Design review: a minibinder against the molybdopterin synthase sulfur carrier subunit

A leucine near the end of the C-terminal tail marks this site on the molybdopterin synthase sulfur carrier subunit from Apocrita. The site also takes in two phenylalanines, a charged helix and an acidic loop. Every structure and effect described here comes from comparing computer predictions, and none is measured.

Target sequence: MDKINTEVKITILFFAKARELTGHKEYKIYVPREISSVDLLDKIVHTFKLESIHNQIILSVNEEFVIPNSTLVLTEKDKIAVIPPLSGA

Starting binder, 93 residues: NDYELTVDFPVDPDDVDESDDVLVKTVRLRPKTKKKSLYAELEIFFEGGTFNAELRGVDLKTQEEYVYFDDGLSKDEARIFFNEYKSAAKHLQ

Predicted structure:
């Protein structure tokens, strides 16, 4: 375990509205290895200019929804899916 | 609950190896009461050597609608989108 390396390169998957807005099917970014769910969503929203749907996005990590206000420990194998809302509200 | 959730699996994704348009699976969300007006449907199908997804929604009261088409999905990407969207839809029931 490398206690000095505090960042990890993860893969972000974009679908539907998020794919349209970003123009990417997937993208790899560096994030803190330990990060809150709020901070991860904030970083993705600002990095990919998704402010218009910020309050409607659901994140999942390896096919599991991120629990709100939780702390995540991420690895390079992790895939983060940006799932658009069901209703647009 | 105010929504009906329907999930269908007409074709196993491991059985798709032709260029024909094949509907693989769907999840549909439909209002059960007048309190809700959103209809939404995600379809996964195989066409042209890739998985593809169509996400459609309409507000049945106002007739406002949206449609998104995601082409070029791998089998894993299609599975992720479908399973996570279905899970999100279950939270509305």
């Amino acid at each position: 375990m490398d206690k000095i390396n505090t960042e990890v390169k993860i893969t972000i998957l974009f679908f539907a509205k998020a794919r349209e807005l970003t123009g990417h099917k997937e993208y790899k970014i560096y994030v803190p290895r330990e990060i809150s769910s709020v901070d991860l969503l904030d970083k993705i929203v600002h990095t990919f200019k998704l402010e218009s749907i910020h309050n409607q996005i659901i994140l999942s990590v390896n096919e599991e929804f991120v629990i709100p206000n939780s702390t995540l420990v991420l690895t390079e194998k992790d895939k983060i899916a940006v799932i658009p809302p069901l209703s647009g509200a | 609950n105010d929504y009906e959730l329907t999930v269908d699996f007409p074709v196993d994704p491991d059985d798709v190896d032709e260029s024909d348009d094949v509907l693989v699976k769907t999840v549909r969300l439909r209002p059960k009461t007048k309190k809700k007006s959103l209809y939404a449907e995600l379809e996964i199908f195989f066409e042209g050597g890739t998985f593809n997804a169509e996400l459609r929604g309409v507000d049945l009261k106002t007739q406002e609608e949206y449609v998104y088409f995601d082409d070029g999905l791998s089998k894993d990407e299609a599975r992720i989108f479908f399973n996570e969207y279905k899970s999100a839809a279950k939270h509305l029931q």

In the starting design, binder helix 1 lies across target F15, F65 and the tail leucine, L86, while binder strand 5 meets target A16, K17, R19 and E20. Each mutant is made from the working design, the best so far, and compared with it. Residues belong to the binder unless marked as the target's.

1. Y68D is predicted to impair binding severely. Y68, on strand 5, rests against target A16, K17 and E20. Aspartate removes the ring and brings a negative charge toward target E20, but the mutant has no reliable modelled placement, so the cause is uncertain.

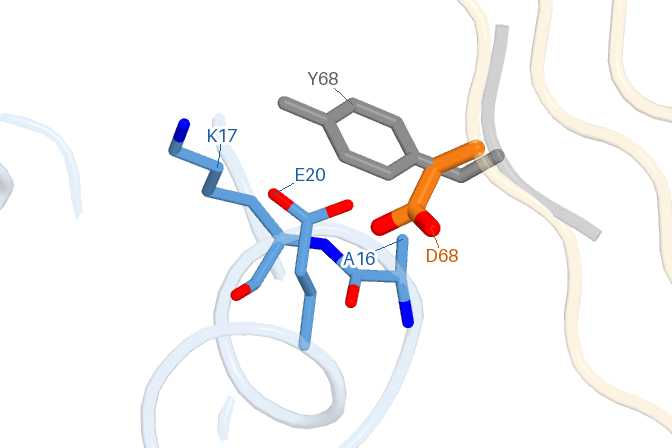
Y68D, overlaid on the earlier design's pose, with the old side chain gray, the new one orange and target A16, K17 and E20 blue. Dashes in these pictures mark polar contacts in a single prediction; the text counts only contacts that most of the models share.

2. With Q63G+F69P, computed binding goes far down. Neither strand 5 residue has a consistent target contact beforehand, and the mutant cannot be placed with confidence. Glycine and proline both tend to destabilize strands, so the damage may be to the binder's fold.

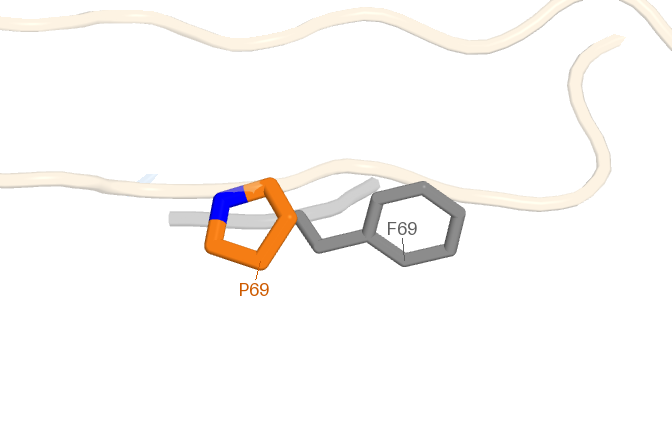
F69P, with no target residue near enough to draw.

3. Predicted binding is weaker with A89L. A89, on helix 1, only grazes target L86. A larger side chain may not fit the interface as it stands, though the modelled complex is too uncertain to show this.

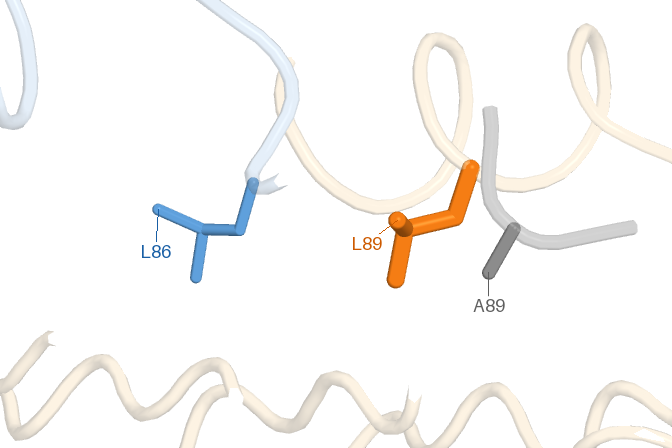
A89L beside target L86.

4. D70F+F81L is predicted to diminish binding greatly. D70 hydrogen-bonds to the backbone of target A16 and forms a salt bridge with target R19, while F81 lies against target F15 and P84. No dependable complex emerges, and either change could be responsible.

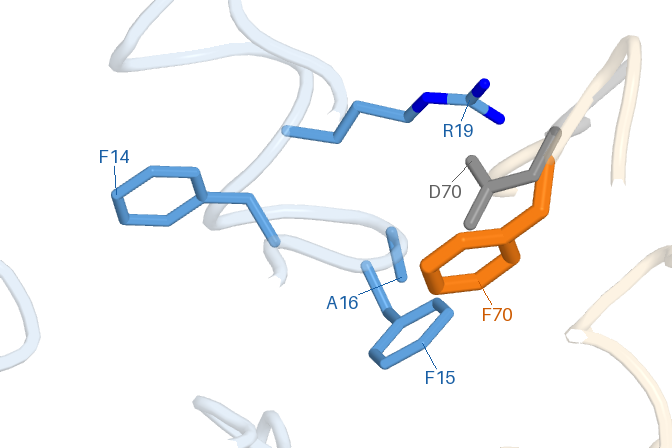
D70F, overlaid on the earlier design's pose, near target F14, F15, A16 and R19.

5. D70F alone also sends computed binding far down, again leaving the binder's position unresolved. This change is therefore harmful without F81L, probably because phenylalanine can neither accept the backbone hydrogen bond nor balance the charge of target R19.

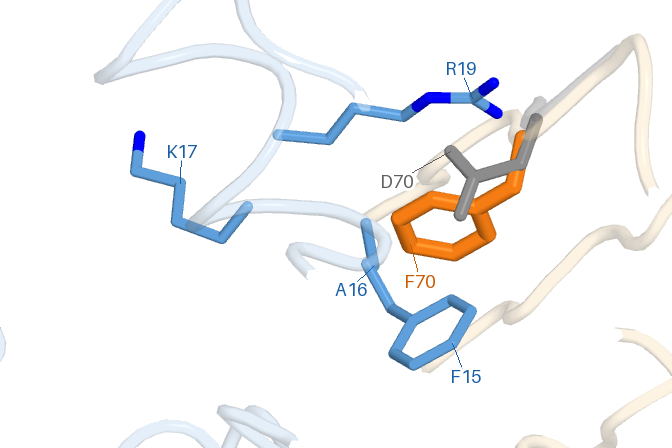
D70F, overlaid on the earlier design's pose, near target F15, A16, K17 and R19.

6. Y85M is predicted to improve binding and enters the working design. On helix 1, the tyrosine touches only target L86, whereas methionine reaches target P84 as well. Y66 also settles against target L86. A flexible, nonpolar side chain may follow the tail more closely in this setting.

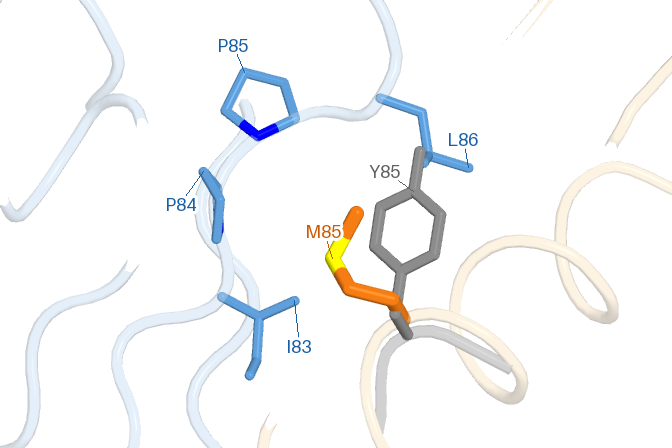
Y85M beside target I83, P84, P85 and L86.

7. For F69V+F81L, predicted binding is much weaker. F69 has no regular partner on the target, while F81 sits against target F15. Losing that aromatic pairing is a plausible cause, but neither change is tested alone and the mutant gives no trustworthy structure.

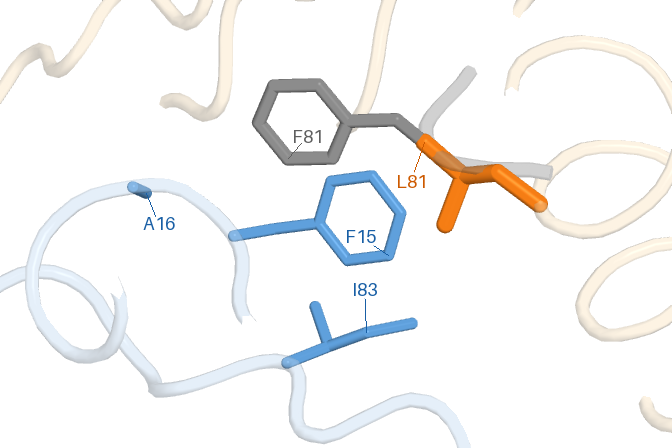
F81L near target F15, A16 and I83.

8. Computed binding goes down with R79K+N83T. On helix 1, R79 forms a salt bridge with target E63 and N83 brushes the same residue. Neither replacement keeps a lasting contact, perhaps because both are shorter, and their shares in the loss cannot be separated.

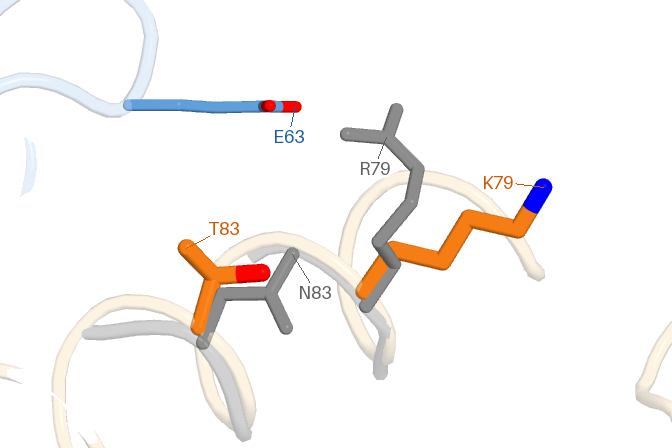
R79K+N83T beside target E63.

9. E84S is predicted to boost binding and is carried forward. E84, on helix 1, hydrogen-bonds to target S60 and presses against target E63, F65 and I83. Serine keeps just the hydrogen bond, while R79 and N83 close in on target E63, N83 with a new hydrogen bond. Removing bulk and negative charge probably lets the helix sit better against the acidic loop.

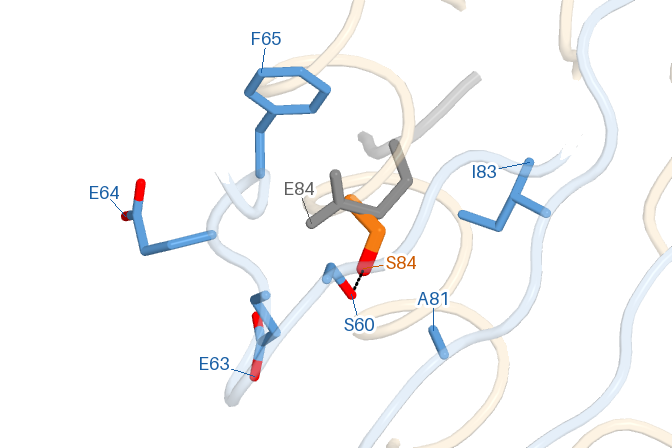
E84S among target S60, E63, E64, F65, A81 and I83.

10. Y68R leaves predicted binding about the same and is not kept. Like tyrosine, arginine touches target A16, and it adds a salt bridge to target E20. However, it puts a positive charge near target K17, and Y66 loses its hydrogen bond to the backbone of target L86. The gains and losses may cancel.

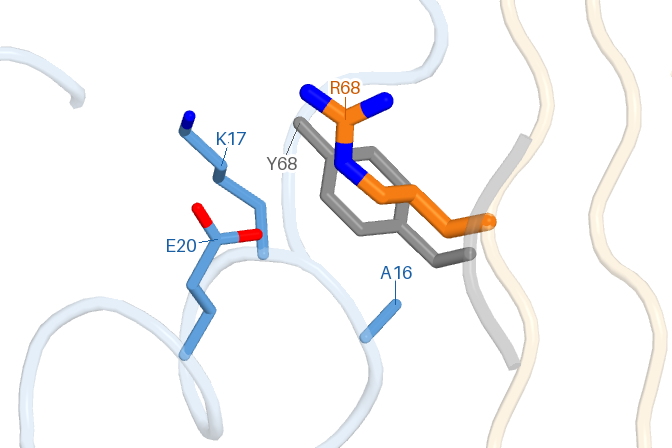
Y68R beside target A16, K17 and E20.

11. D70I+S87V is predicted to impair binding heavily. Isoleucine cannot reproduce the polar bonds from D70 to target A16 and R19. Valine likewise lacks the hydroxyl of S87, which hydrogen-bonds to target E64 and the backbone of target F65. With no credible placement for the mutant, either loss could matter.

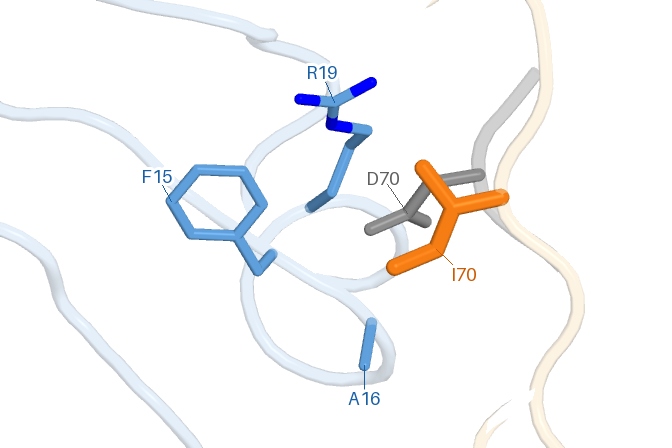
D70I near target F15, A16 and R19.

12. With D70W, computed binding goes down sharply. Tryptophan still touches target A16 and R19, but the hydrogen bond and salt bridge disappear, and L38 and Y66 each lose an interaction with target L86. Bulk appears to be a poor substitute for the aspartate's polar bonds.

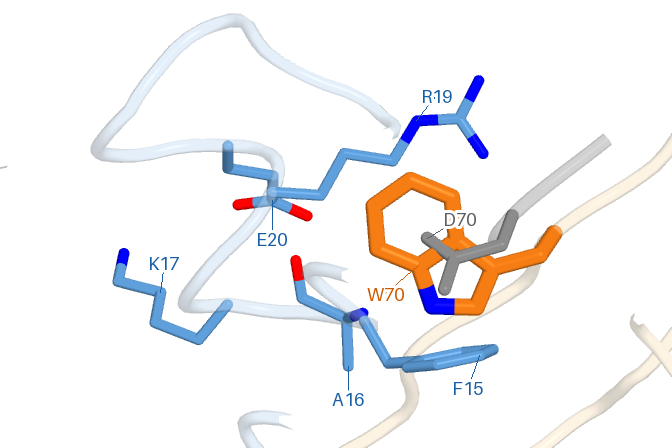
D70W among target F15, A16, K17, R19 and E20.

13. Y68D, now made alongside S84 and M85, gives stronger predicted binding and joins the working design. Aspartate keeps the tyrosine's contacts with target A16 and K17 and adds a hydrogen bond to the backbone of the latter. Elsewhere, H91 reaches target I67, while Y66 loses its hydrogen bond to the tail. Aspartate suits the exposed backbone amides at the start of a helix, which may outweigh repulsion from target E20. The contrast with mutant 1 shows a dependence on positions 84 and 85, one or both, that the contacts do not explain.

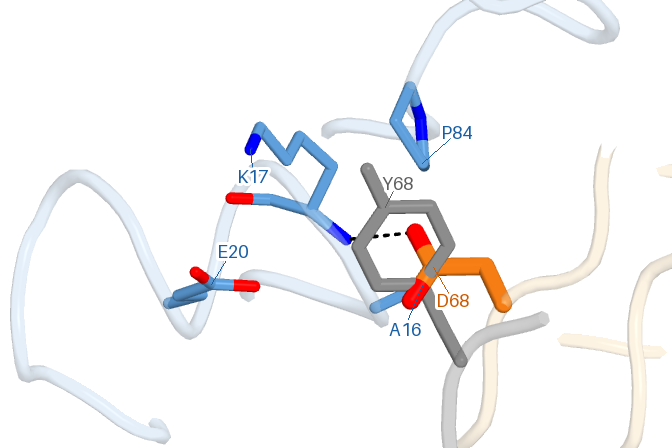
Y68D near target A16, K17, E20 and P84.

14. Computed binding goes up with M85Y+A89L, and both changes are kept. Position 85 gives up target I83 but holds target L86, which L89 now reaches where alanine did not. Y66 shifts from target L86 and G88 to target P84 and P85, L38 regains target S87, and L55 leaves target L86. Methionine beat tyrosine in mutant 6 and A89L lost in mutant 3, so the gain may depend on the pairing or on the intervening changes.

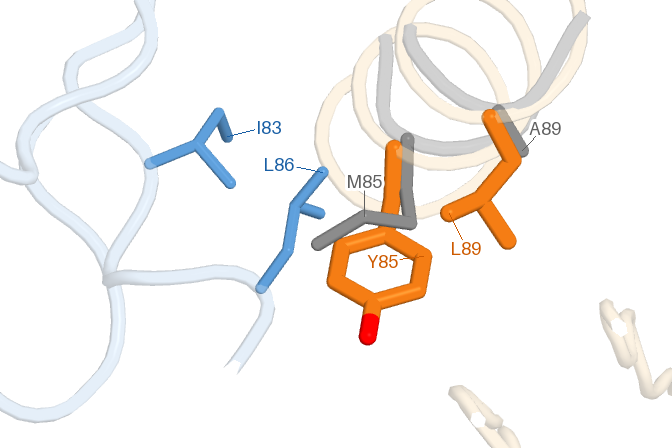
M85Y+A89L beside target I83 and L86.

15. D70T+R79K is predicted to diminish binding. Threonine preserves the hydrogen bond to the backbone of target A16 but touches target R19 without a salt bridge. Lysine retains the arginine's salt bridge to target E63, and D76 gains one with target K79. The lost charge at position 70 is the likelier cause, although it is not isolated.

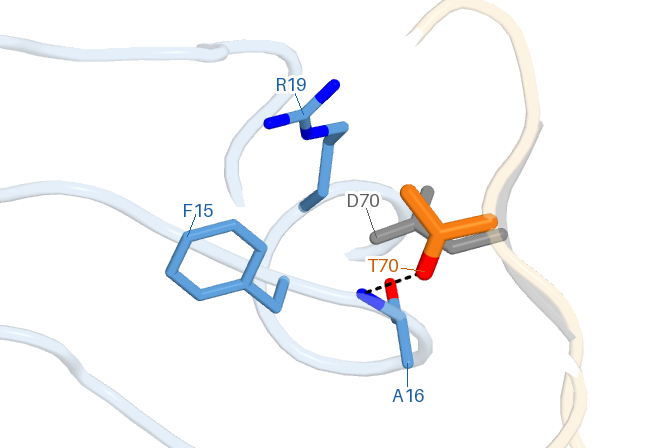
D70T near target F15, A16 and R19.

16. Predicted binding is far weaker with S84F. The ring lies against target S60 and I83 but forfeits the serine's hydrogen bond, and L38 and Y66 lose contacts along the target's tail. Together with mutant 9, this suggests a tight space that suits a small polar side chain.

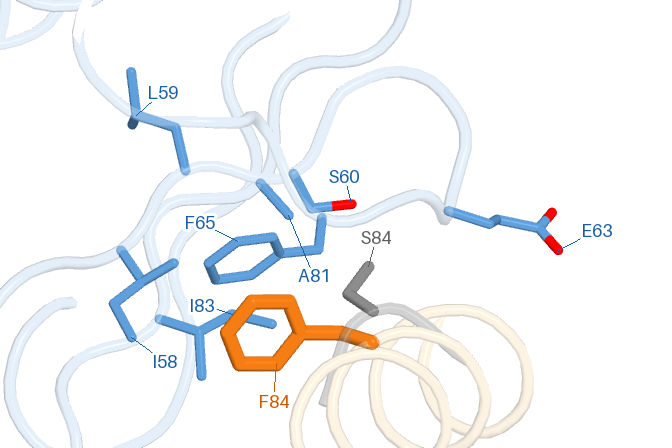
S84F among target I58, S60, E63, F65 and I83.

The best design is mutant 14, which differs from the start by Y68D+E84S+A89L, position 85 having returned to tyrosine. Its predicted binding is far stronger than that of the start, and its interface is modelled with confidence.

Final sequence: NDYELTVDFPVDPDDVDESDDVLVKTVRLRPKTKKKSLYAELEIFFEGGTFNAELRGVDLKTQEEYVDFDDGLSKDEARIFFNSYKSALKHLQ

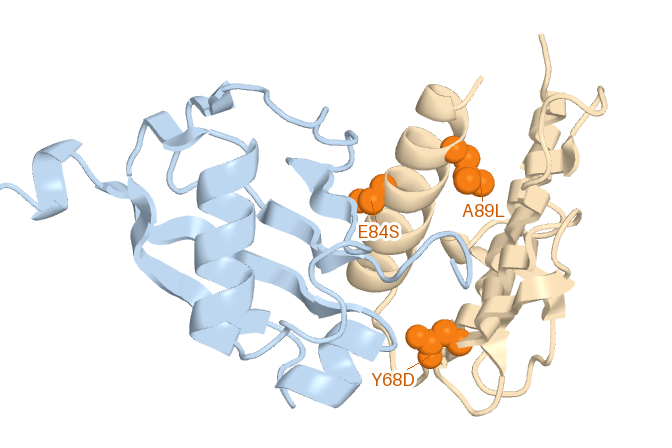
The whole final complex, with the target pale blue, the binder pale orange and the side chains changed by Y68D+E84S+A89L as orange spheres.

On strand 5, the predictions most clearly favor aspartate at 70, where it engages both the backbone of target A16 and the charge of target R19. Every mutant that replaces it fares worse. Aspartate at 68 can bond to the backbone of target K17, but is favored only after helix 1 has changed.

Along helix 1, they favor a small hydrogen-bonding residue at 84, facing target S60, over glutamate or a bulky ring. The best model meets target E63 and E64 with the polar side chains of R79, N83 and S87, covers target F15 with I80 and F81, and sets A88 and H91 against target F65, though none of these is tested singly. Target L86 takes nonpolar contacts from L38, Y85 and L89, and positions 85 and 89 are best judged together. The predictions argue against hydrophobic residues at 70 and, more tentatively, against strand-breaking residues in strand 5 or removing the ring at 81.